# Tuning a minibinder against a LON substrate-binding domain protein

The target is a LON peptidase substrate-binding domain-containing protein from a Planctomycetota bacterium, and the sequence used may be one domain of it. The site spans a set of strands and a neighbouring region of loop and helix, both mixing hydrophobic and charged side chains.

Target sequence: MAHEAEEAAGAAQGDAASCVAPLFPLSNVFLFPGTRMPLHIFEPRYRQMVSDLLDGPGRLVLGTLCEPNGKHAAPCPPGFEAPAKPPHPSVLAIGGLAEILQHERLPDGRFYILVTGLGRVRIREAPCDRLYRRVHVTPVCETPVCPSRECLLREKLTRAVLTRCKELDALPDGVSLSQLADLLLLRLQLPSSVMSPLFSELDVEKRVLGALAEHTRRPTDGGAI

Starting minibinder, 63 residues: MKEALPELMKIIEENPDGEGLFQLAMAGFDTPEKADKLLNSPKFKKIFPKKEVRDFIKENMRA

Predicted structure:
């Protein structure tokens, strides 16, 4: 029972729930859900990546570079030997799933693309016969904030975001606590060592509290627009 | 010649306030009125003076 059920569930879930996508690893970059990011694609391997993606829905993962074997780093698969001398720097186990919304191909083969963040995803290295990397992509489940705490945390987050964004009189209705926390994190301009665990935190209340703590400990004068 | 993305990227790389305003515009404003107020503000026009770039930003906002 357990052996056969685990094997069937793993195979079905692996094939149905996960896919393979190109990895675009960047230093100090975090693609939050719902945000958009222009990217300059100039390296030959990433020009190939974009060319390959334009034949389909244009989905890739933006990976954030991190320390090897760190707490939040993507794991090395069991029984998979790392290549002898791979220039494969470690990335966070949580990446931003991206979709290309717009592209411009330049005469010399470079691209400018605009991507949108579709959401956080869990990643692990996948085999690739191209010059760029690929990862297995698995959906993540965020733990929602307890309903009894939502109003208080929304009030605190809204105040923090408006303090950091002087151009705003109010935030739109219907913005989730996860989105508000992410907007605050974006505005705080945190060092990657501080941002990485917060970006990777799937418990929304913990991410909210972490973002608020960083907001409280930092000055507001130099960051406001 | 419709190179809004290269121009946007240049402004963002050269001007830290430009990145902040771009991220704010993308942050999920869900009404056209609030988007228009931001895009037409003097600060936004100072940093993104070309209408083609502001129109590109507007077309790619979630609202």

All structures and effects on binding described here come from computation, and none has been measured. A script chooses the changes, and each mutant is built on the best design so far and compared with it.

## Helix 1 and the target's strands

The first mutant changes lysine 2 to alanine and leucine 8 to glutamine in helix 1, lysine 34 to methionine in helix 3, and asparagine 60 to histidine in helix 5. Predicted affinity falls sharply. In the starting design, the first three residues only graze the target, whereas Asn60 lies against target Leu114 and makes a backbone hydrogen bond to target Arg36. The mutant cannot be placed reliably on the target, so the loss cannot be traced to any one change.

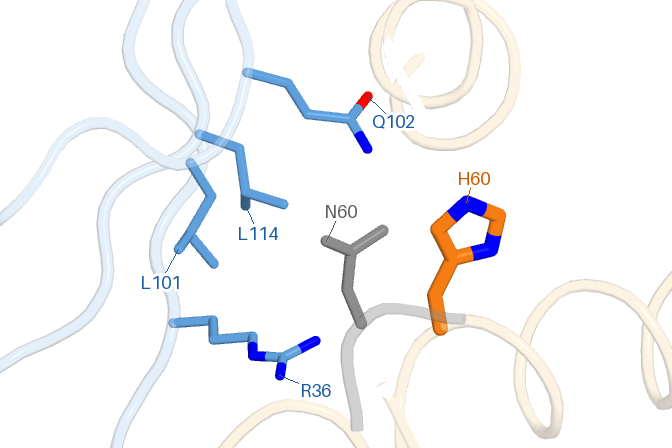
Asparagine 60 to histidine near target Arg36 and Leu114, with the old side chain gray, the new one orange and target residues blue. In every panel, a dashed line is a polar contact in that particular model; the text follows the consensus of the predictions, so the two can differ.

Changing leucine 5 to glycine, in helix 1, has a strongly negative predicted effect. Leu5 rests on the target's strand residues Tyr112, Ile113 and Leu114, and without it no dependable complex emerges. Glycine removes the hydrophobic side chain and tends to loosen helices, and either effect could contribute.

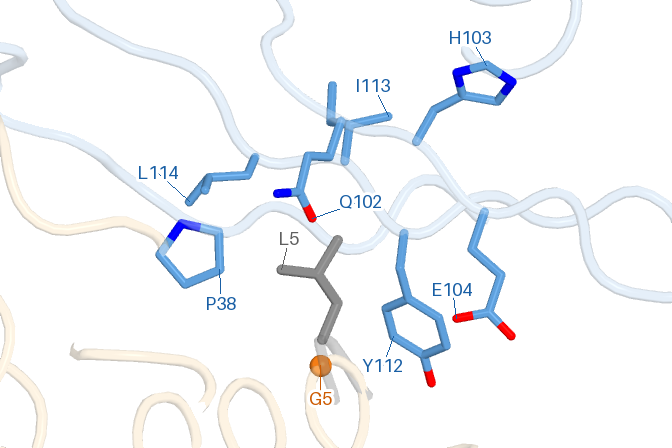
Leucine 5 to glycine, beside target Tyr112, Ile113 and Leu114.

The next mutant combines leucine 5 to isoleucine, glutamine 23 to methionine in helix 2, phenylalanine 29 to tyrosine in the following loop, and lysine 43 to leucine in helix 4. It scores far below the starting design. All four original residues touch the target: Leu5 on the strands, Gln23 at target Leu186, Phe29 at target Leu168 and Pro172, and Lys43 through a salt bridge with target Glu167. With no trustworthy model of the new complex, the individual effects remain unresolved.

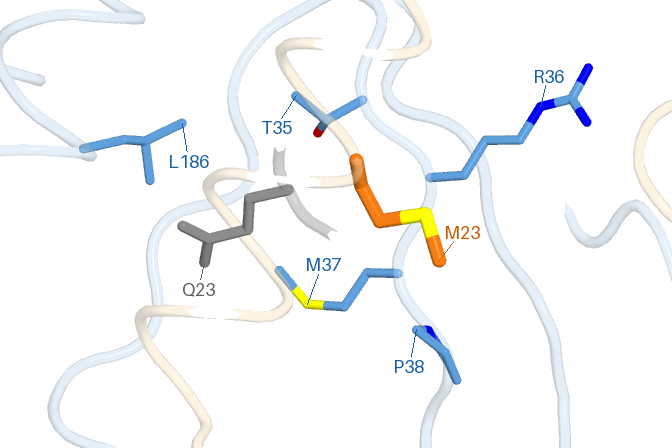
Glutamine 23 to methionine, with target Arg36, Pro38 and Leu186.

Changing leucine 5 to histidine gives a poorer predicted binder. His5 keeps target Tyr112 and Ile113 but trades Leu114 for Pro38. Binder Pro6 also loses target Glu104, and binder Phe56 loses target Gln102 and Leu114. The polar imidazole probably suits this patch less well than leucine does, and the starting design remains the best design so far.

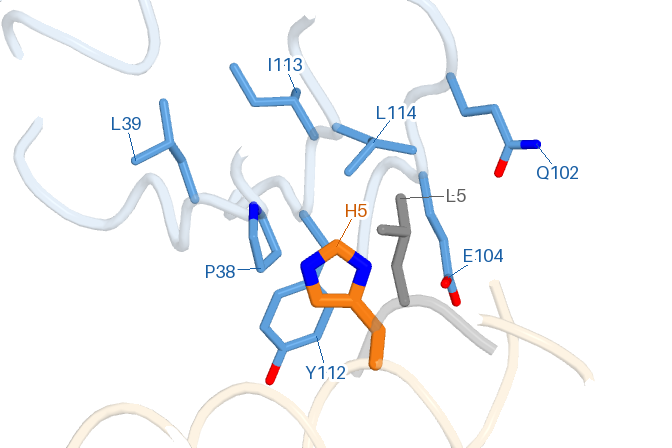
Leucine 5 to histidine, among target Pro38, Tyr112, Ile113 and Leu114.

## The loop after helix 2, and the terminal helices

With aspartate 30 to leucine, in the loop after helix 2, predicted affinity rises, and the change is carried forward. Asp30 sits against target Pro172, while Leu30 only brushes target Leu168. Next door, binder Phe29 gains target Val175, although binder Pro6 loses target Glu104 and binder Leu24 loses target Cys165. Since leucine itself touches so little, the benefit may come from removing a charge beside a partly hydrophobic, partly acidic target loop.

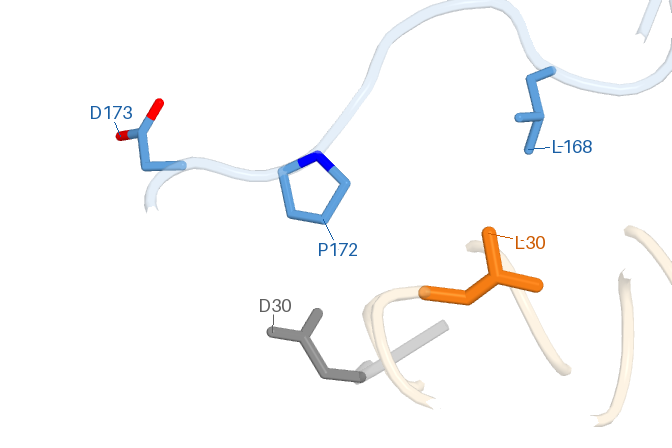
Aspartate 30 to leucine, near target Leu168, Pro172 and Asp173.

In helix 5, asparagine 60 to leucine is predicted to be deleterious and is not kept. Leu60 retains the backbone hydrogen bond to target Arg36 and the contact with Leu114, but its side chain cannot replace the hydrogen bond that Asn60 now makes to target Gln102. That may account for the decline, together with the loss of binder Lys43's salt bridge and of binder Phe56's contact with target Leu114.

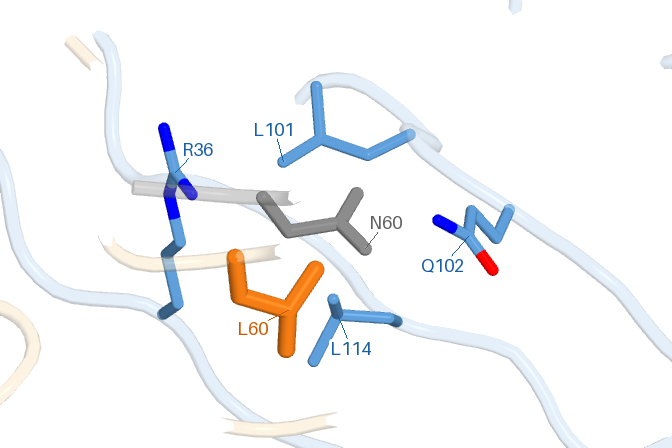
Asparagine 60 to leucine, with target Arg36, Gln102 and Leu114.

Back in the loop, phenylalanine 29 to leucine is predicted to be neutral, so phenylalanine stays. The ring reaches target Leu171, Pro172, Val175 and Leu183. Leucine reaches only the last two, while binder Leu30 settles onto target Leu168. This hydrophobic patch seems not to require an aromatic ring.

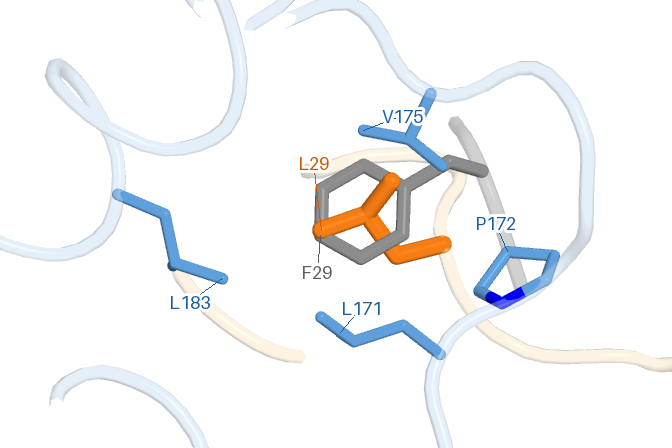
Phenylalanine 29 to leucine, with target Leu171, Pro172, Val175 and Leu183.

Another mutant changes the N-terminal methionine 1 to asparagine, leucine 5 to asparagine and proline 6 to histidine in helix 1, and phenylalanine 22 to tyrosine in helix 2. It is a much poorer predicted binder and is dropped. Beforehand, Met1 hardly meets the target, Leu5 and Pro6 both lean on target Tyr112, and Phe22 covers target Arg36 and Pro38. Making all four more polar plausibly weakens hydrophobic packing on the strands, but the mutant's placement is too uncertain to show this.

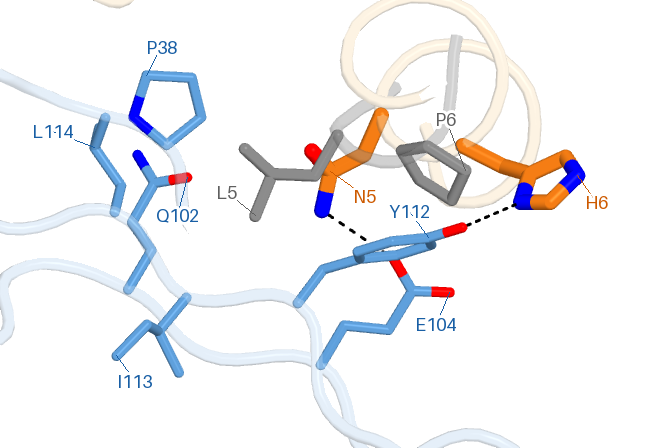
Leucine 5 to asparagine and proline 6 to histidine, near target Glu104, Tyr112 and Ile113.

## Helix 3 and the target's acidic loop

A mutant changing leucine 38 to arginine, in helix 3, scores above the best design so far and replaces it. Like leucine, Arg38 lies against target Glu167, but it adds a hydrogen bond to that residue's backbone. A long, positively charged donor probably suits this acidic loop. Elsewhere, binder Leu24 regains target Cys165 and binder Arg62 bonds to the backbone of target Gly34, while binder Gln23 loses a hydrogen bond and Lys43 its salt bridge.

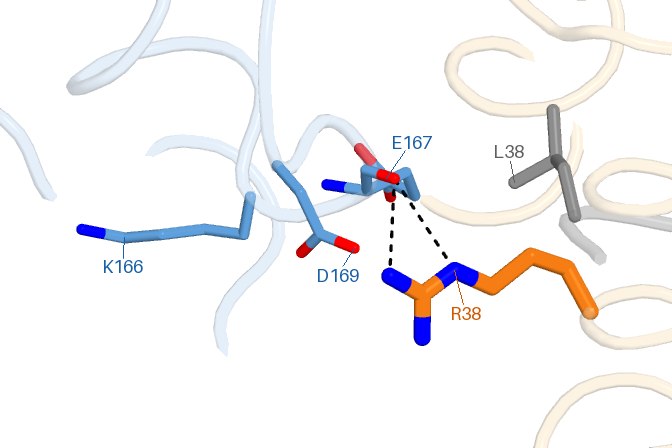
Leucine 38 to arginine, beside target Lys166, Glu167 and Asp169.

## Around target Tyr112 and Leu183

Proline 6 to serine, in helix 1, lowers predicted affinity steeply and is discarded. Ser6 keeps proline's contact with target Tyr112 and adds a hydrogen bond to target Glu104, but the binder shifts position. Its Glu3 and Gly20 lose backbone hydrogen bonds to target Glu104 and Arg187, respectively, and its Gln23 leaves target Leu186. Proline may help set the geometry of helix 1, in which case one new hydrogen bond is a poor exchange.

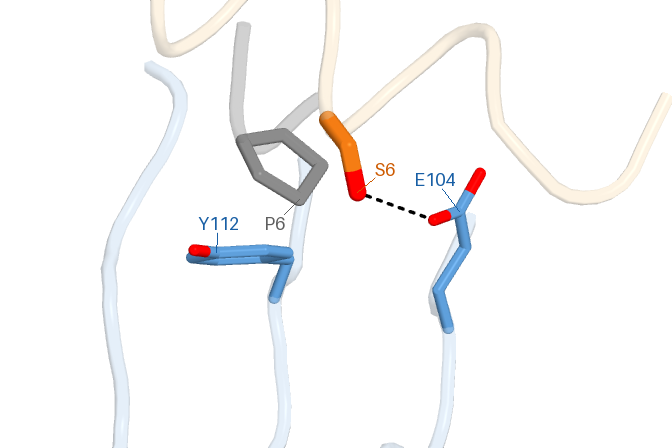
Proline 6 to serine, with target Glu104 and Tyr112.

The next mutant combines lysine 2 to tryptophan and leucine 5 to tyrosine in helix 1, phenylalanine 29 to methionine in the loop, and asparagine 60 to leucine in helix 5. The predicted effect is strongly positive, and all four are carried forward. Where Lys2 only skims target Glu104, Trp2 spreads over target Pro38, Glu104, Tyr112, Ile113 and Leu114 and hydrogen bonds to Gln102. Tyr5 keeps target Tyr112 and exchanges Ile113 for Pro38 and His40. Met29 holds target Leu168, Pro172 and Leu183, part of phenylalanine's patch, and Leu60 gives up target Gln102 while gaining Pro38.

The binder shifts here too. Its Pro6 and Met9 lose contacts on the strands, while the backbones of its Met26, Met61 and Ala63 gain hydrogen bonds to target Arg36. Trp2 may be taking over both Leu5's patch and Asn60's partner, which would explain why Leu60 is acceptable here though unfavorable alone. No single change can be given the credit, however.

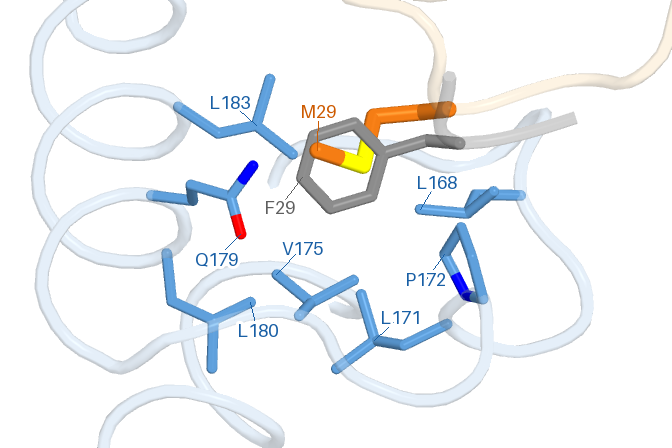
Phenylalanine 29 to methionine, among target Leu168, Pro172 and Leu183.

## Around target Glu167, and the rim of the interface

Changing leucine 24 to glutamine, in helix 2, makes a poorer predicted binder, so leucine stays. Leu24 nestles among target Cys165, Glu167, Leu168 and Leu183, and glutamine keeps only Cys165. Binder Gln23 also loses its hydrogen bond to target Arg187, and binder Arg38 its salt bridge with target Asp169. An amide is probably a poor partner for the target's leucines.

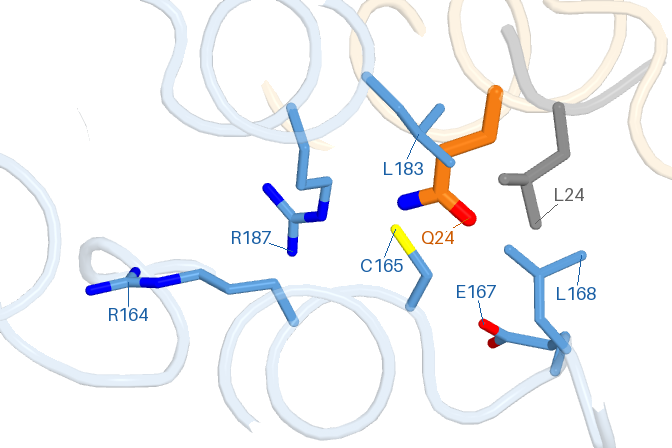
Leucine 24 to glutamine, with target Cys165, Glu167, Leu168 and Leu183.

At the N-terminus, methionine 1 to glutamine has a negative predicted effect and is set aside. Met1 makes only glancing contact with target Gln102, and Gln1 has no consistent partner. The contacts do not explain this result.

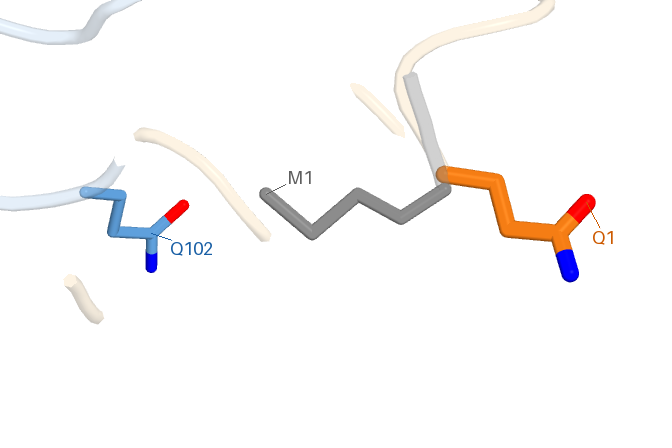
Methionine 1 to glutamine, near target Gln102.

Phenylalanine 44 to tyrosine, in helix 4, leaves predicted affinity about level and is not adopted. Packing against target Glu167 gives way to a hydrogen bond with it, while binder Gln23 loses its bond to target Arg187. The gain and losses may roughly cancel.

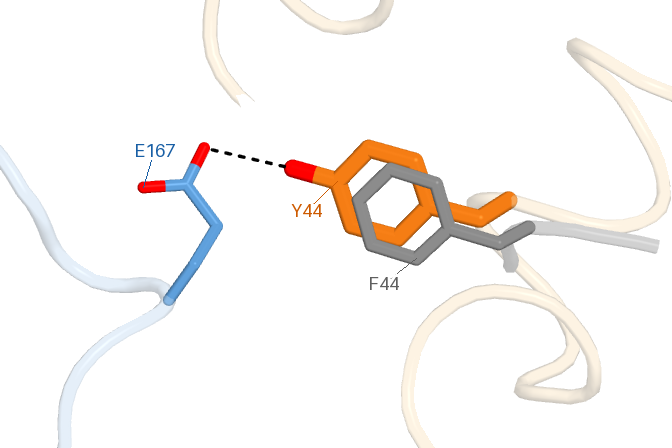
Phenylalanine 44 to tyrosine, beside target Glu167.

The loop mutant leucine 30 to lysine scores below the best design so far, which keeps its leucine. Lys30 packs against target Leu168, which Leu30 scarcely reaches. However, binder Gln23, Leu24 and Arg38 lose their respective links to target Arg187, Glu167 and Asp169. Leucine now outscores both aspartate and lysine, suggesting that this position prefers an uncharged side chain.

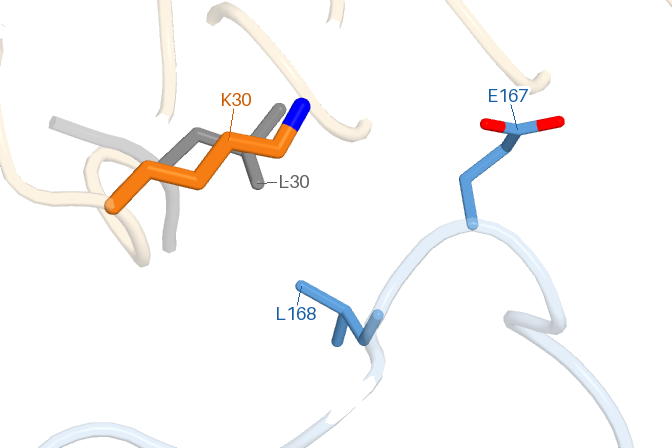
Leucine 30 to lysine, with target Glu167 and Leu168.

A further mutant changes proline 6 to leucine in helix 1, glutamate 19 to glutamine in helix 2, arginine 38 to tyrosine in helix 3, and methionine 61 to aspartate in helix 5. Together they are predicted to be strongly deleterious, and none is kept. Position 6 goes from marginal contact to no steady contact, and positions 19 and 61 lose their hydrogen bonds to target Gln189 and Arg36, respectively. Tyr38 still bonds to the backbone of target Glu167 but cannot form the salt bridge with Asp169. The binder moves, and its Trp2 leaves target Pro38 and Ile113 for His40. Any of these losses could contribute.

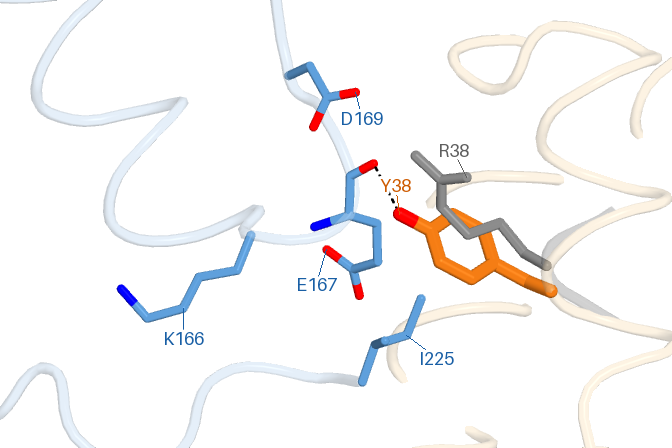
Arginine 38 to tyrosine, near target Lys166, Glu167 and Asp169.

## The whole interface

The best design overall carries Trp2, Tyr5, Met29, Leu30, Arg38 and Leu60. It is a far better predicted binder than the starting design, and its interface is modelled with confidence.

Final sequence: MWEAYPELMKIIEENPDGEGLFQLAMAGMLTPEKADKRLNSPKFKKIFPKKEVRDFIKELMRA

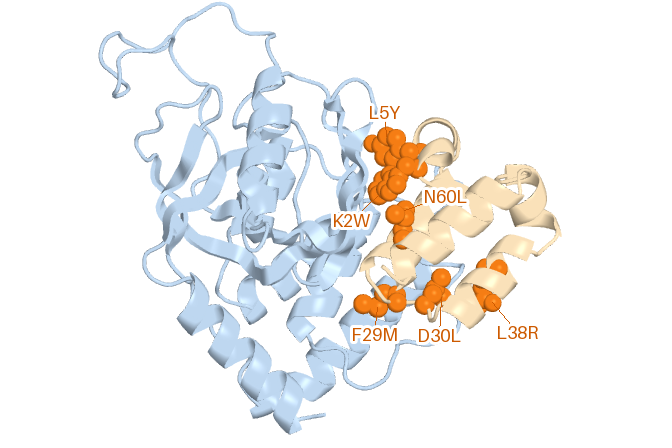
The final complex, with the target pale blue, the binder pale orange and side chains that differ from the start as orange spheres.

On the target's strands, the predictions favor large side chains covering Pro38 and Tyr112 through Leu114. Binder Trp2, Tyr5 and Leu60 provide this alongside Phe22, though their benefit appears only as a group with Met29. Target Arg36 is held by the binder's backbone at positions 26, 60, 61 and 63.

Around target Leu168 and Leu183, the predictions favor nonpolar binder residues: leucine at 24, a hydrophobic side chain at 29 that need not be aromatic, and leucine rather than a charge at 30. The target's acidic Glu167 and Asp169 pair well with arginine at binder position 38, supported by Lys43 and an aromatic ring at 44. Binder Glu19 and Gln23 add hydrogen bonds to target Gln189 and Arg187.

In the binder, the predictions argue against glycine or histidine at 5, serine in place of Pro6, glutamine at 1 or 24, and leucine at 60 on its own. They also disfavor changes that gain one local contact while disturbing several others across the interface.